Mutating a nanobody against a LIM zinc-binding domain-containing protein from Eumetazoa

Target sequence: MPFTPAPQKKCQRCAKSVYQAEEKKDSNGKPWHKSCFTCTDCKKGLDSTTLTMHDDDIYCKSCYGKNYGPKGYGFGGGAGALTRTQ

Starting nanobody, numbered sequentially: EVQLVESGGGLVQPGGSLTLSCAASGFTFRNHSLAWYRQAPGKKRELVAGINLYGATLYMDSVKGRFTISRDNAKNSVYLQMNSLRAEDTAVYYCATRRGSSISEESFIKYMKLWGQGTLVTVSS

Computed backbone of the complex, before any changes:
């Protein structure tokens, strides 16, 4: 008897099928291979506690801060000369 | 200045082939995903194919098996090889880019920042 398999999920990084055992989900519930669940910029492995998202892509906190964080104030994720606390 | 410039469009018979090129300048090409879109007269611009920063590809069903997207980071260029062309492929073709790696139809629809001027492809007998 033919079995109807669950719909194949496609990895957000590589667009290839992701099986349940290999799946990680981002903050929006989108599927990724475990091996693809790395910072877009530095390739560091991510998990639900280290993940930051921008435009449906994934970053570690350090790279997120560098690309999308405030300039000139390195609080919580960046380094820089403190110029203003506000 | 940041630019994308398309080329390679022209008139071709049904069943024919064309290769489109998109040359990029003014940004770090290797950190960007790129895609081709098309807009037929009187129609909404639609995604055709996309490629991310490490070579993963996405194709819309209407072109799958006929079109191939590729990139050459050394030349800062993305290409669309179009085979088995049909009248419905007639359109202005645009390349566009975003920073990042996510390769899904949703991300290519939502987050493209920079667009080229377009190159016309006409498929006609």
């Amino acid at each position: 008897m033919p079995f109807t398999p669950a719909p194949q999920k496609k990895c957000q990084r590589c667009a290839k099928s992701v099986y349940q055992a290999e799946e990680k989900k981002d903050s929006n519930g989108k599927p990724w291979h475990k091996s693809c669940f790395t910072c877009t910029d530095c390739k560091k492995g991510l998990d639900s506690t280290t993940l930051t998202m921008h435009d449906d892509d994934i970053y570690c906190k350090s790279c997120y801060g560098k690309n999308y964080g405030p300039k000139g104030y390195g609080f919580g994720g960046g380094a820089g000369a403190l110029t203003r606390t506000q | 200045e940041v630019q994308l410039v398309e080329s390679g469009g022209g008139l071709v018979q049904p069943g024919g082939s064309l290769t489109l090129s998109c040359a990029a300048s003014g940004f770090t090409f290797r950190n960007h995903s790129l895609a081709w879109y098309r807009q037929a007269p009187g129609k909404k611009r639609e995604l055709v194919a996309g490629i991310n920063l490490y070579g993963a590809t996405l194709y819309m069903d209407s072109v799958k098996g006929r079109f191939t997207i590729s990139r050459d980071n050394a030349k800062n260029s993305v290409y669309l090889q179009m085979n088995s062309l049909r009248a419905e492929d007639t359109a202005v073709y645009y390349c566009a880019t975003r920073r990042g790696s996510s390769i899904s139809e949703e991300s290519f629809i939502k987050y493209m920042k920079l667009w080229g001027q377009g190159t016309l492809v006409t498929v006609s007998s």

Nothing here is measured in an assay; all structures and effects on binding are a model's predictions.

1. Problem: The binder changes T to E at position 57, R to N at 99 and S to D at 102. On the target, these sites respectively graze A15, bond with D41 and N67, and hydrogen-bond to Q12, D56 and D57. Is this variant worth synthesizing for tighter binding? Solution: No, it is predicted to bind far worse. No reliable pose emerges, perhaps because a salt bridge to target D41 is removed and an acid lands beside two others. The starting design remains the parent sequence, which is replaced only when a variant beats it.

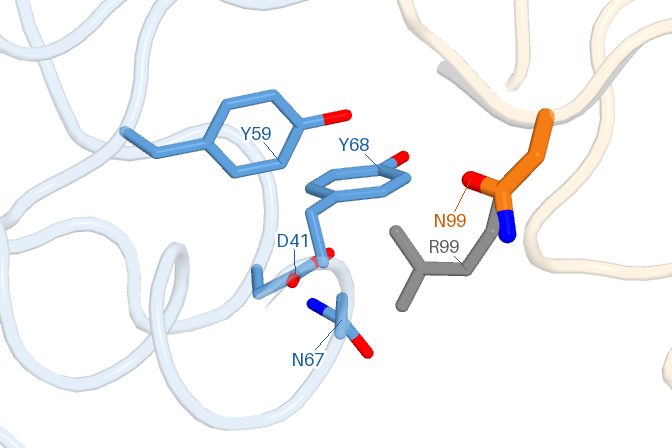
R to N at position 99, overlaid on the parent's pose, with the old side chain gray, the new one orange and target D41, N67 and Y68 blue. Throughout, dashed lines are the polar contacts of just the one model drawn; the text counts only contacts that most of the models share.

2. Problem: CDR2 changes N to M at position 52 and Y to I at 54, where both old residues contact target R13. Does the variant retain, exceed or fall short of the parent's binding? Solution: It is predicted to fall short. Its placement is uncertain, but methionine's side chain cannot supply asparagine's hydrogen bond to the target backbone, which may matter.

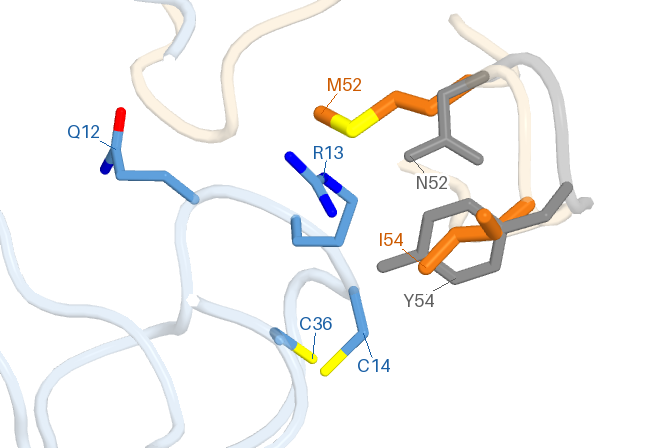
N to M at position 52 and Y to I at 54, overlaid on the parent's pose near target R13 and C14.

3. Problem: CDR3 changes G to K at position 100, which brushes target T40, D57 and Y59, and S to H at 102, which bonds with target Q12, D56 and D57. Does the variant gain or lose affinity? Solution: Predicted affinity drops sharply. The model finds no convincing arrangement; two larger side chains may crowd the loop.

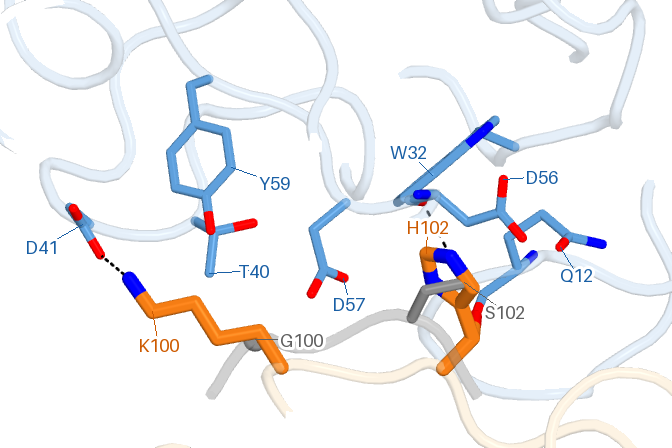
G to K at position 100 and S to H at 102, near target Q12, T40 and D57.

4. Problem: The binder changes Y to F at position 54, against target R13, and S to A at 102, bonded to target Q12, D56 and D57. Could you check whether this gives the target a stronger partner? Solution: No, a weaker one is predicted. The pose is unresolved, though removing the serine hydroxyl plausibly costs hydrogen bonds.

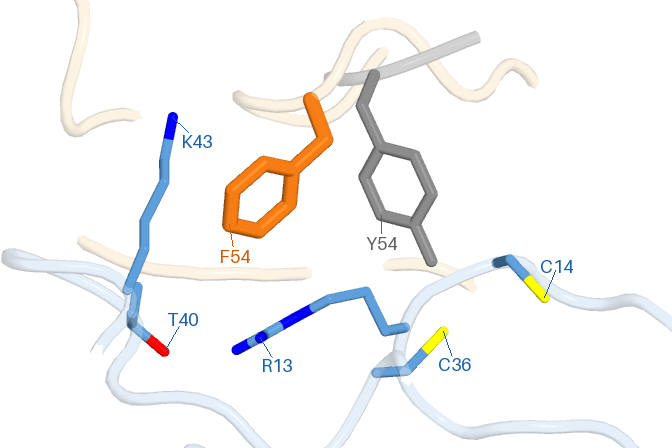
Y to F at position 54, near target R13, T40 and K43.

5. Problem: CDR3 changes S to G at position 102, bonded to target Q12, D56 and D57, and I to F at 103, resting against target R13, C14 and A15. Is this variant worth making for tighter binding? Solution: No, it is expected to bind worse. Without a dependable pose, a looser loop and an ill-fitting ring are only possible explanations.

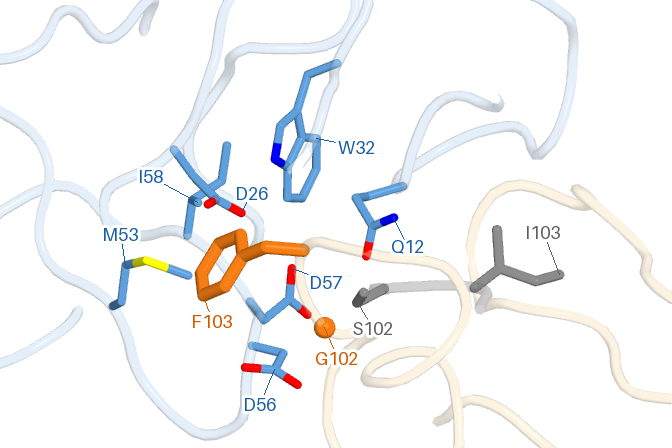
S to G at position 102 and I to F at 103, overlaid on the parent's pose near target Q12, D56 and D57.

6. Problem: The binder changes N to H at position 31, S to N at 102 and S to T at 104. The first site has no stable contact, the second bonds with target Q12, D56 and D57, and the third grazes Q12. Determine how binding compares with the parent's. Solution: Predicted binding far exceeds it, and this becomes the parent sequence. Binder H31 brushes target D41, binder N102 keeps the hydrogen bonds while packing against target D56, and binder T104 leans on target Q12. Slightly larger polar residues may fit more snugly, though no mutation can be credited alone.

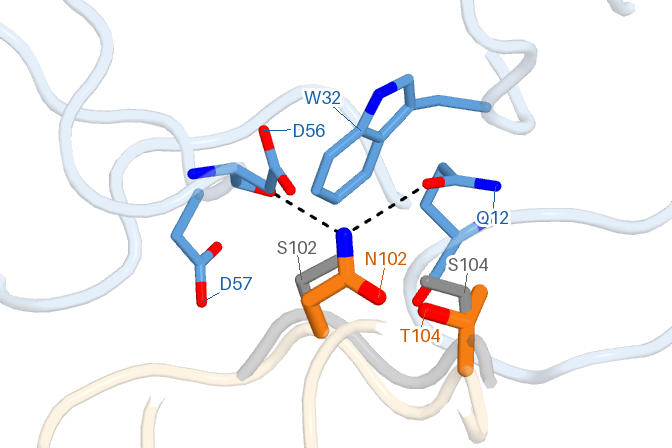
S to N at position 102 and S to T at 104, near target Q12, D56 and D57.

7. Problem: The binder changes H to K at position 31, R to Y at 98 and N to A at 102. On the target, these sites respectively brush D41, bond to the D55 backbone, and engage Q12, D56 and D57. Tell me whether affinity rises or falls. Solution: Computed affinity falls. Binder K31 only grazes the target, Y98 disengages, and A102 keeps just its backbone bond to target D57. The lost hydrogen bonds probably outweigh contacts gained elsewhere.

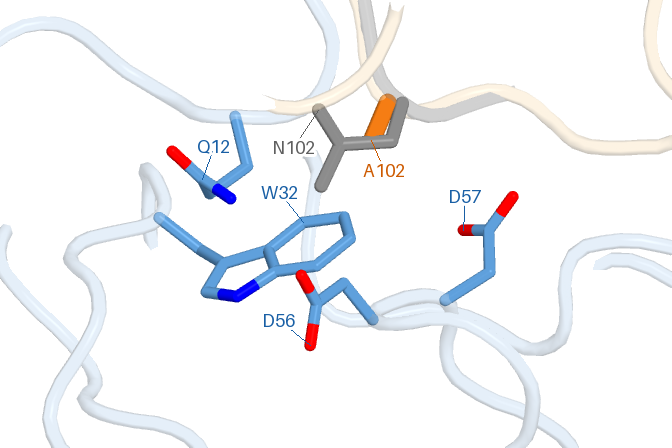
N to A at position 102, near target Q12, D56 and D57.

8. Problem: The binder changes H to Y at position 31 and G to F at 100, both light contacts, and N to R at 102, bonded to target Q12, D56 and D57. Is this a stronger partner? Solution: No, a far weaker one is predicted. Binder R102 adds a salt bridge to target D56, but binder Y54 and R98 lose their bonds to the target backbone. The added bulk may displace neighboring contacts.

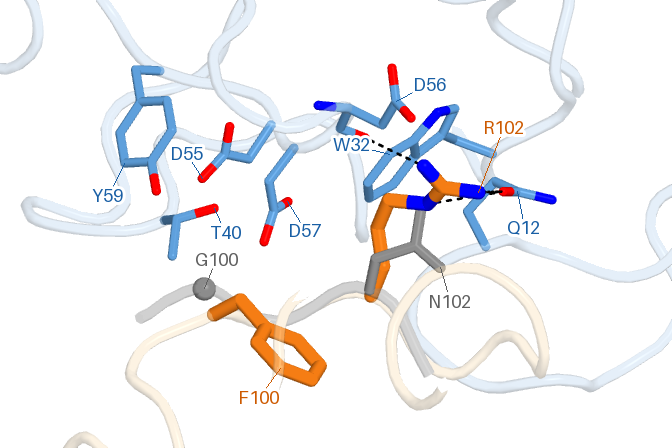
N to R at position 102 and G to F at 100, near target W32, T40 and D56.

9. Problem: The binder changes Y to F at position 54, which touches target R13 and K43 and bonds to the T40 backbone, and N to A at 102, which engages target Q12, D56 and D57. Does this variant merit synthesis? Solution: No, modelled binding is worse. The ring keeps its packing without the hydrogen bond, while alanine holds only target D57, through the backbone. Alanine here also accompanies the declines in variants 4 and 7, making it the likelier cause.

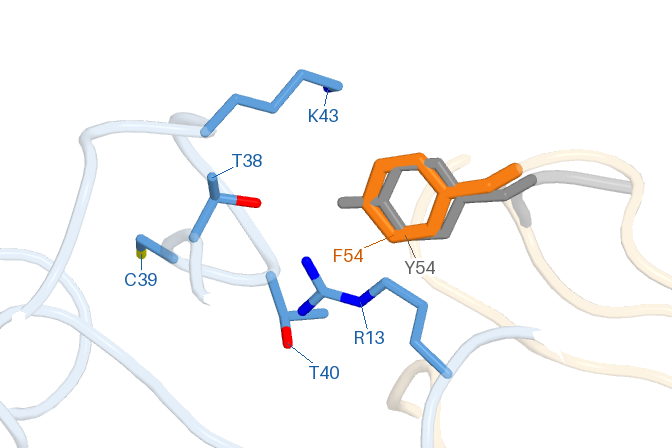
Y to F at position 54, near target R13, T40 and K43.

10. Problem: The binder changes Y to D at position 54, contacting target R13, T40 and K43, and Y to N at 111, contacting target D55 and D56. Does the variant retain, exceed or fall short of the parent's binding? Solution: It roughly retains it in the prediction, so the parent stays. Binder D54 makes only glancing contact, but binder N111 hydrogen-bonds to both aspartates and binder K113 gains a salt bridge to target D55, possibly compensating.

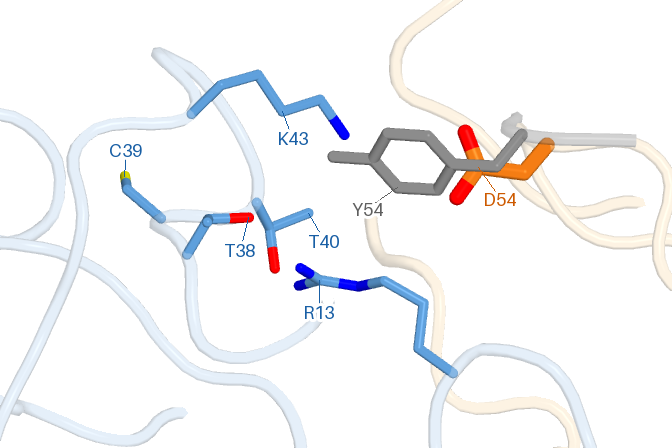
Y to D at position 54, near target R13, T40 and K43.

11. Problem: CDR2 changes Y to F at position 54, contacting target R13, T40 and K43, and G to L at 55, which has no lasting contact. Is affinity gained or lost? Solution: A gain is predicted, and this becomes the parent sequence. The ring still lies against target R13 and K43 but loses the T40 bond, and leucine finds no steady partner. These contacts do not explain the improvement.

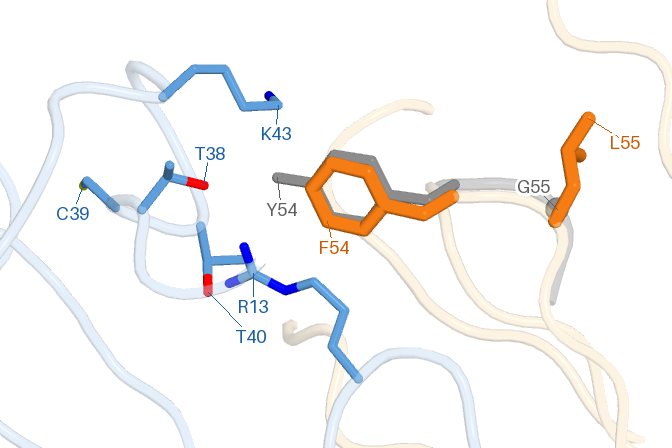
Y to F at position 54 and G to L at 55, with target R13, T40 and K43.

12. Problem: The binder changes H to N at position 31, F to G at 54 and I to F at 103. On the target, these sites respectively pack against D41, against R13 and K43, and along R13 to A15. Could you check whether the variant is a stronger partner? Solution: No, it is computed to be much weaker. Asparagine only skims the target, glycine loses contact, and phenylalanine keeps just the backbone bond to target Q12. Diminished packing is the likely cost.

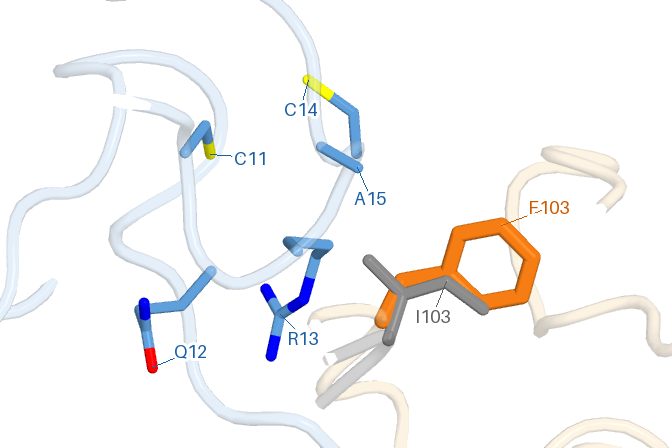
I to F at position 103, near target Q12, R13, C14 and A15.

13. Problem: The binder changes A to D at position 56, against target C14, plus R to M at 99 and K to H at 110, salt-bridged to target D41 and D56 respectively. Is it worth synthesizing for tighter binding? Solution: No, it is predicted to bind far worse. The new aspartate still meets target C14 and methionine lies against target N67 and Y68, but both salt bridges vanish. Shedding positive charge probably suits this acidic surface poorly.

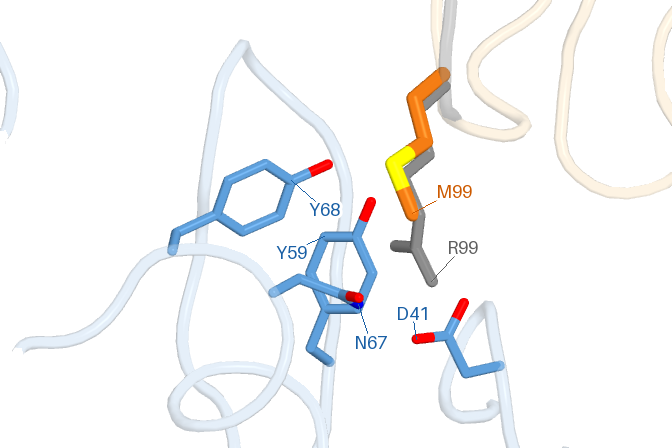
R to M at position 99, near target D41, N67 and Y68.

14. Problem: The binder changes H to N at position 31, against target D41; F to Y at 54, against target R13 and K43; and N to S at 102, bonded to target Q12, D56 and D57. Determine how binding compares with the parent's. Solution: Modelled binding falls far short. Tyrosine regains its bond to target T40, but the other sites release target D41 and Q12, which apparently matters more.

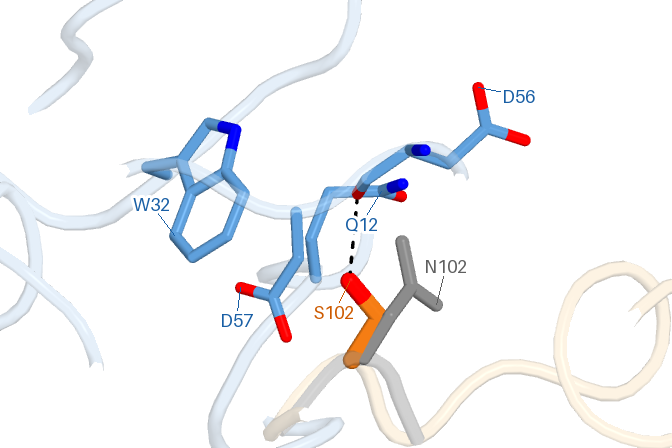
N to S at position 102, near target Q12, D56 and D57.

15. Problem: The binder changes R to K at position 30, without a stable contact; H to N at 31, against target D41; and N to Q at 102, bonded to target Q12, D56 and D57. Tell me whether it gains or loses affinity. Solution: A large loss is predicted. Binder K30 and N31 have no steady partners, while glutamine packs against target W32, D56 and D57 but misses the Q12 and D56 hydrogen bonds. Its extra methylene may misplace the amide.

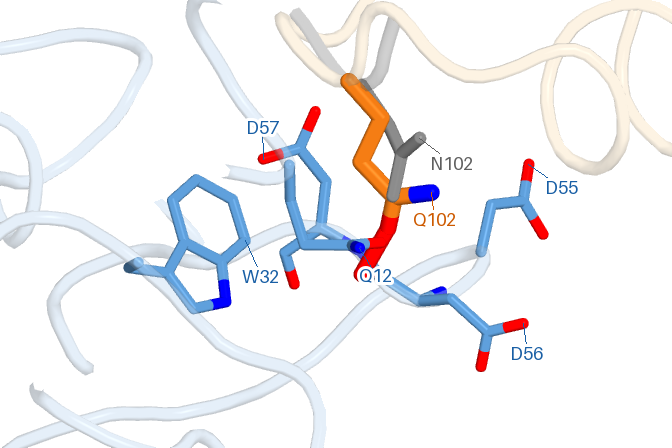
N to Q at position 102, near target Q12, W32 and D56.

16. Problem: CDR3 changes R to L at position 98, S to R at 101 and Y to H at 111. On the target, these sites respectively hydrogen-bond to D55, to R13 and D57, and to D56. Does the target get a stronger partner? Solution: No, a far weaker one is expected. No trustworthy pose results; arginine may be too large for the serine's place, although the other mutations could contribute.

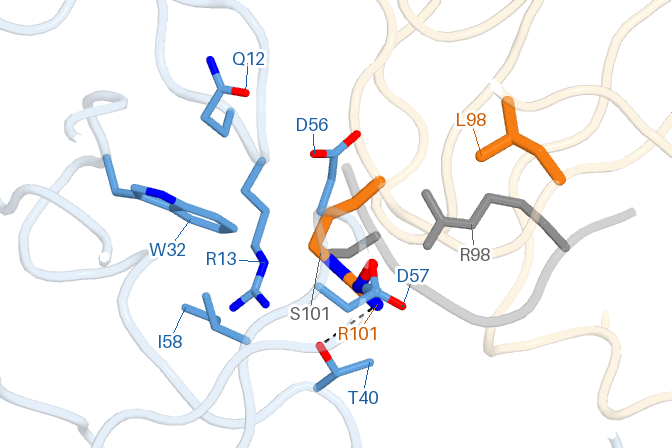
S to R at position 101 and R to L at 98, near target R13, T40 and D57.

17. Problem: The binder changes S to T at position 33, without a lasting contact, and L to S at 53, against target T40. Is this variant worth making for tighter binding? Solution: Yes, it is predicted to bind better and becomes the parent sequence. Neither new residue steadily touches the target, but target T40 gains packing from binder F54 and a hydrogen bond from binder S101. Removing leucine may let them settle closer.

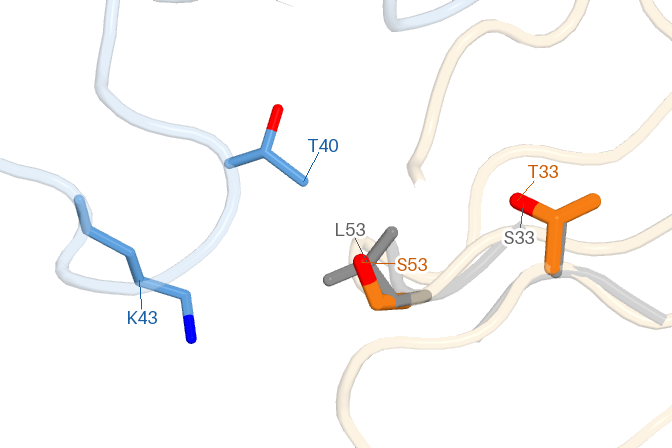
L to S at position 53 and S to T at 33, with target T40 and K43.

18. Problem: The binder changes A to F at position 56, against target C14; N to S at 102, engaging target Q12, D56 and D57; and K to R at 110, salt-bridged to target D56. Does it retain, exceed or fall short of the parent's binding? Solution: Predicted binding falls short. Phenylalanine adds contact with target R13 and arginine keeps the bridge. Serine gains a bond to target D57 but gives up the Q12 bond and D56 packing, a plausible cause.

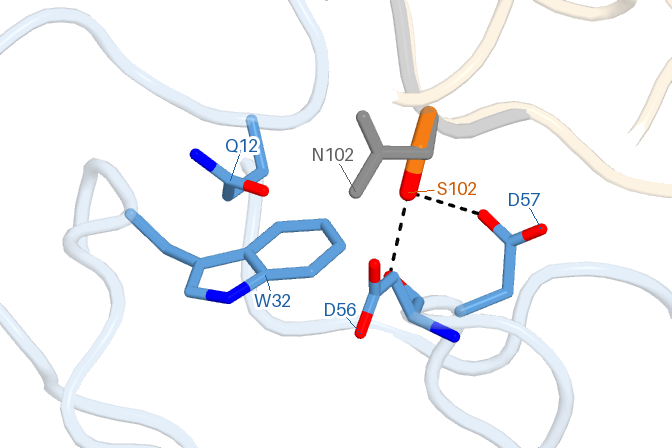
N to S at position 102, near target Q12, D56 and D57.

The best design is variant 17, which carries forward the mutations of variants 6 and 11. It has a confidently modelled interface and is predicted to bind far better than the starting nanobody.

Final sequence: EVQLVESGGGLVQPGGSLTLSCAASGFTFRHHTLAWYRQAPGKKRELVAGINSFLATLYMDSVKGRFTISRDNAKNSVYLQMNSLRAEDTAVYYCATRRGSNITEESFIKYMKLWGQGTLVTVSS

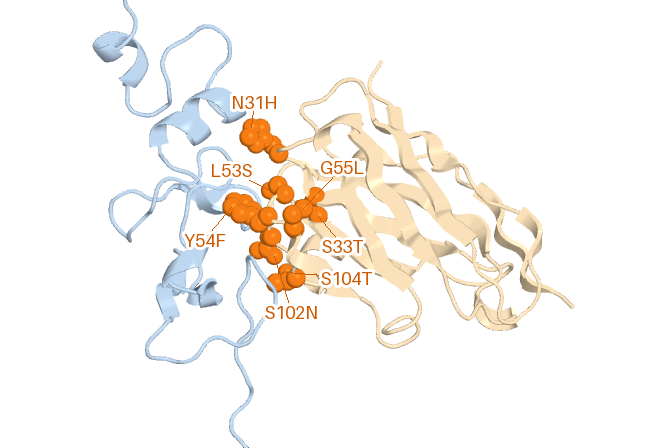
The final complex, with the target pale blue, the binder pale orange and side chains that differ from the start as orange spheres.

The predictions favor a binder whose CDR3 carries the interface: small, polar S101 bonding to target R13, T40 and D57; the short amide of N102 linking target Q12 and D56; and branched I103 and T104 along target Q12 to A15. Around them, binder R98, R99 and K110 offer positive charge to the target's aspartates, with rings at binder H31 and Y111 packing alongside. In CDR2, N52 bonds to the target R13 backbone, F54 covers target R13, T40 and K43, and A56 meets target C14.

The predictions disfavor replacing binder N102, adding bulk at positions 100, 101 or 103, and stripping away the basic residues. Because every variant combines mutations, these preferences remain inferences.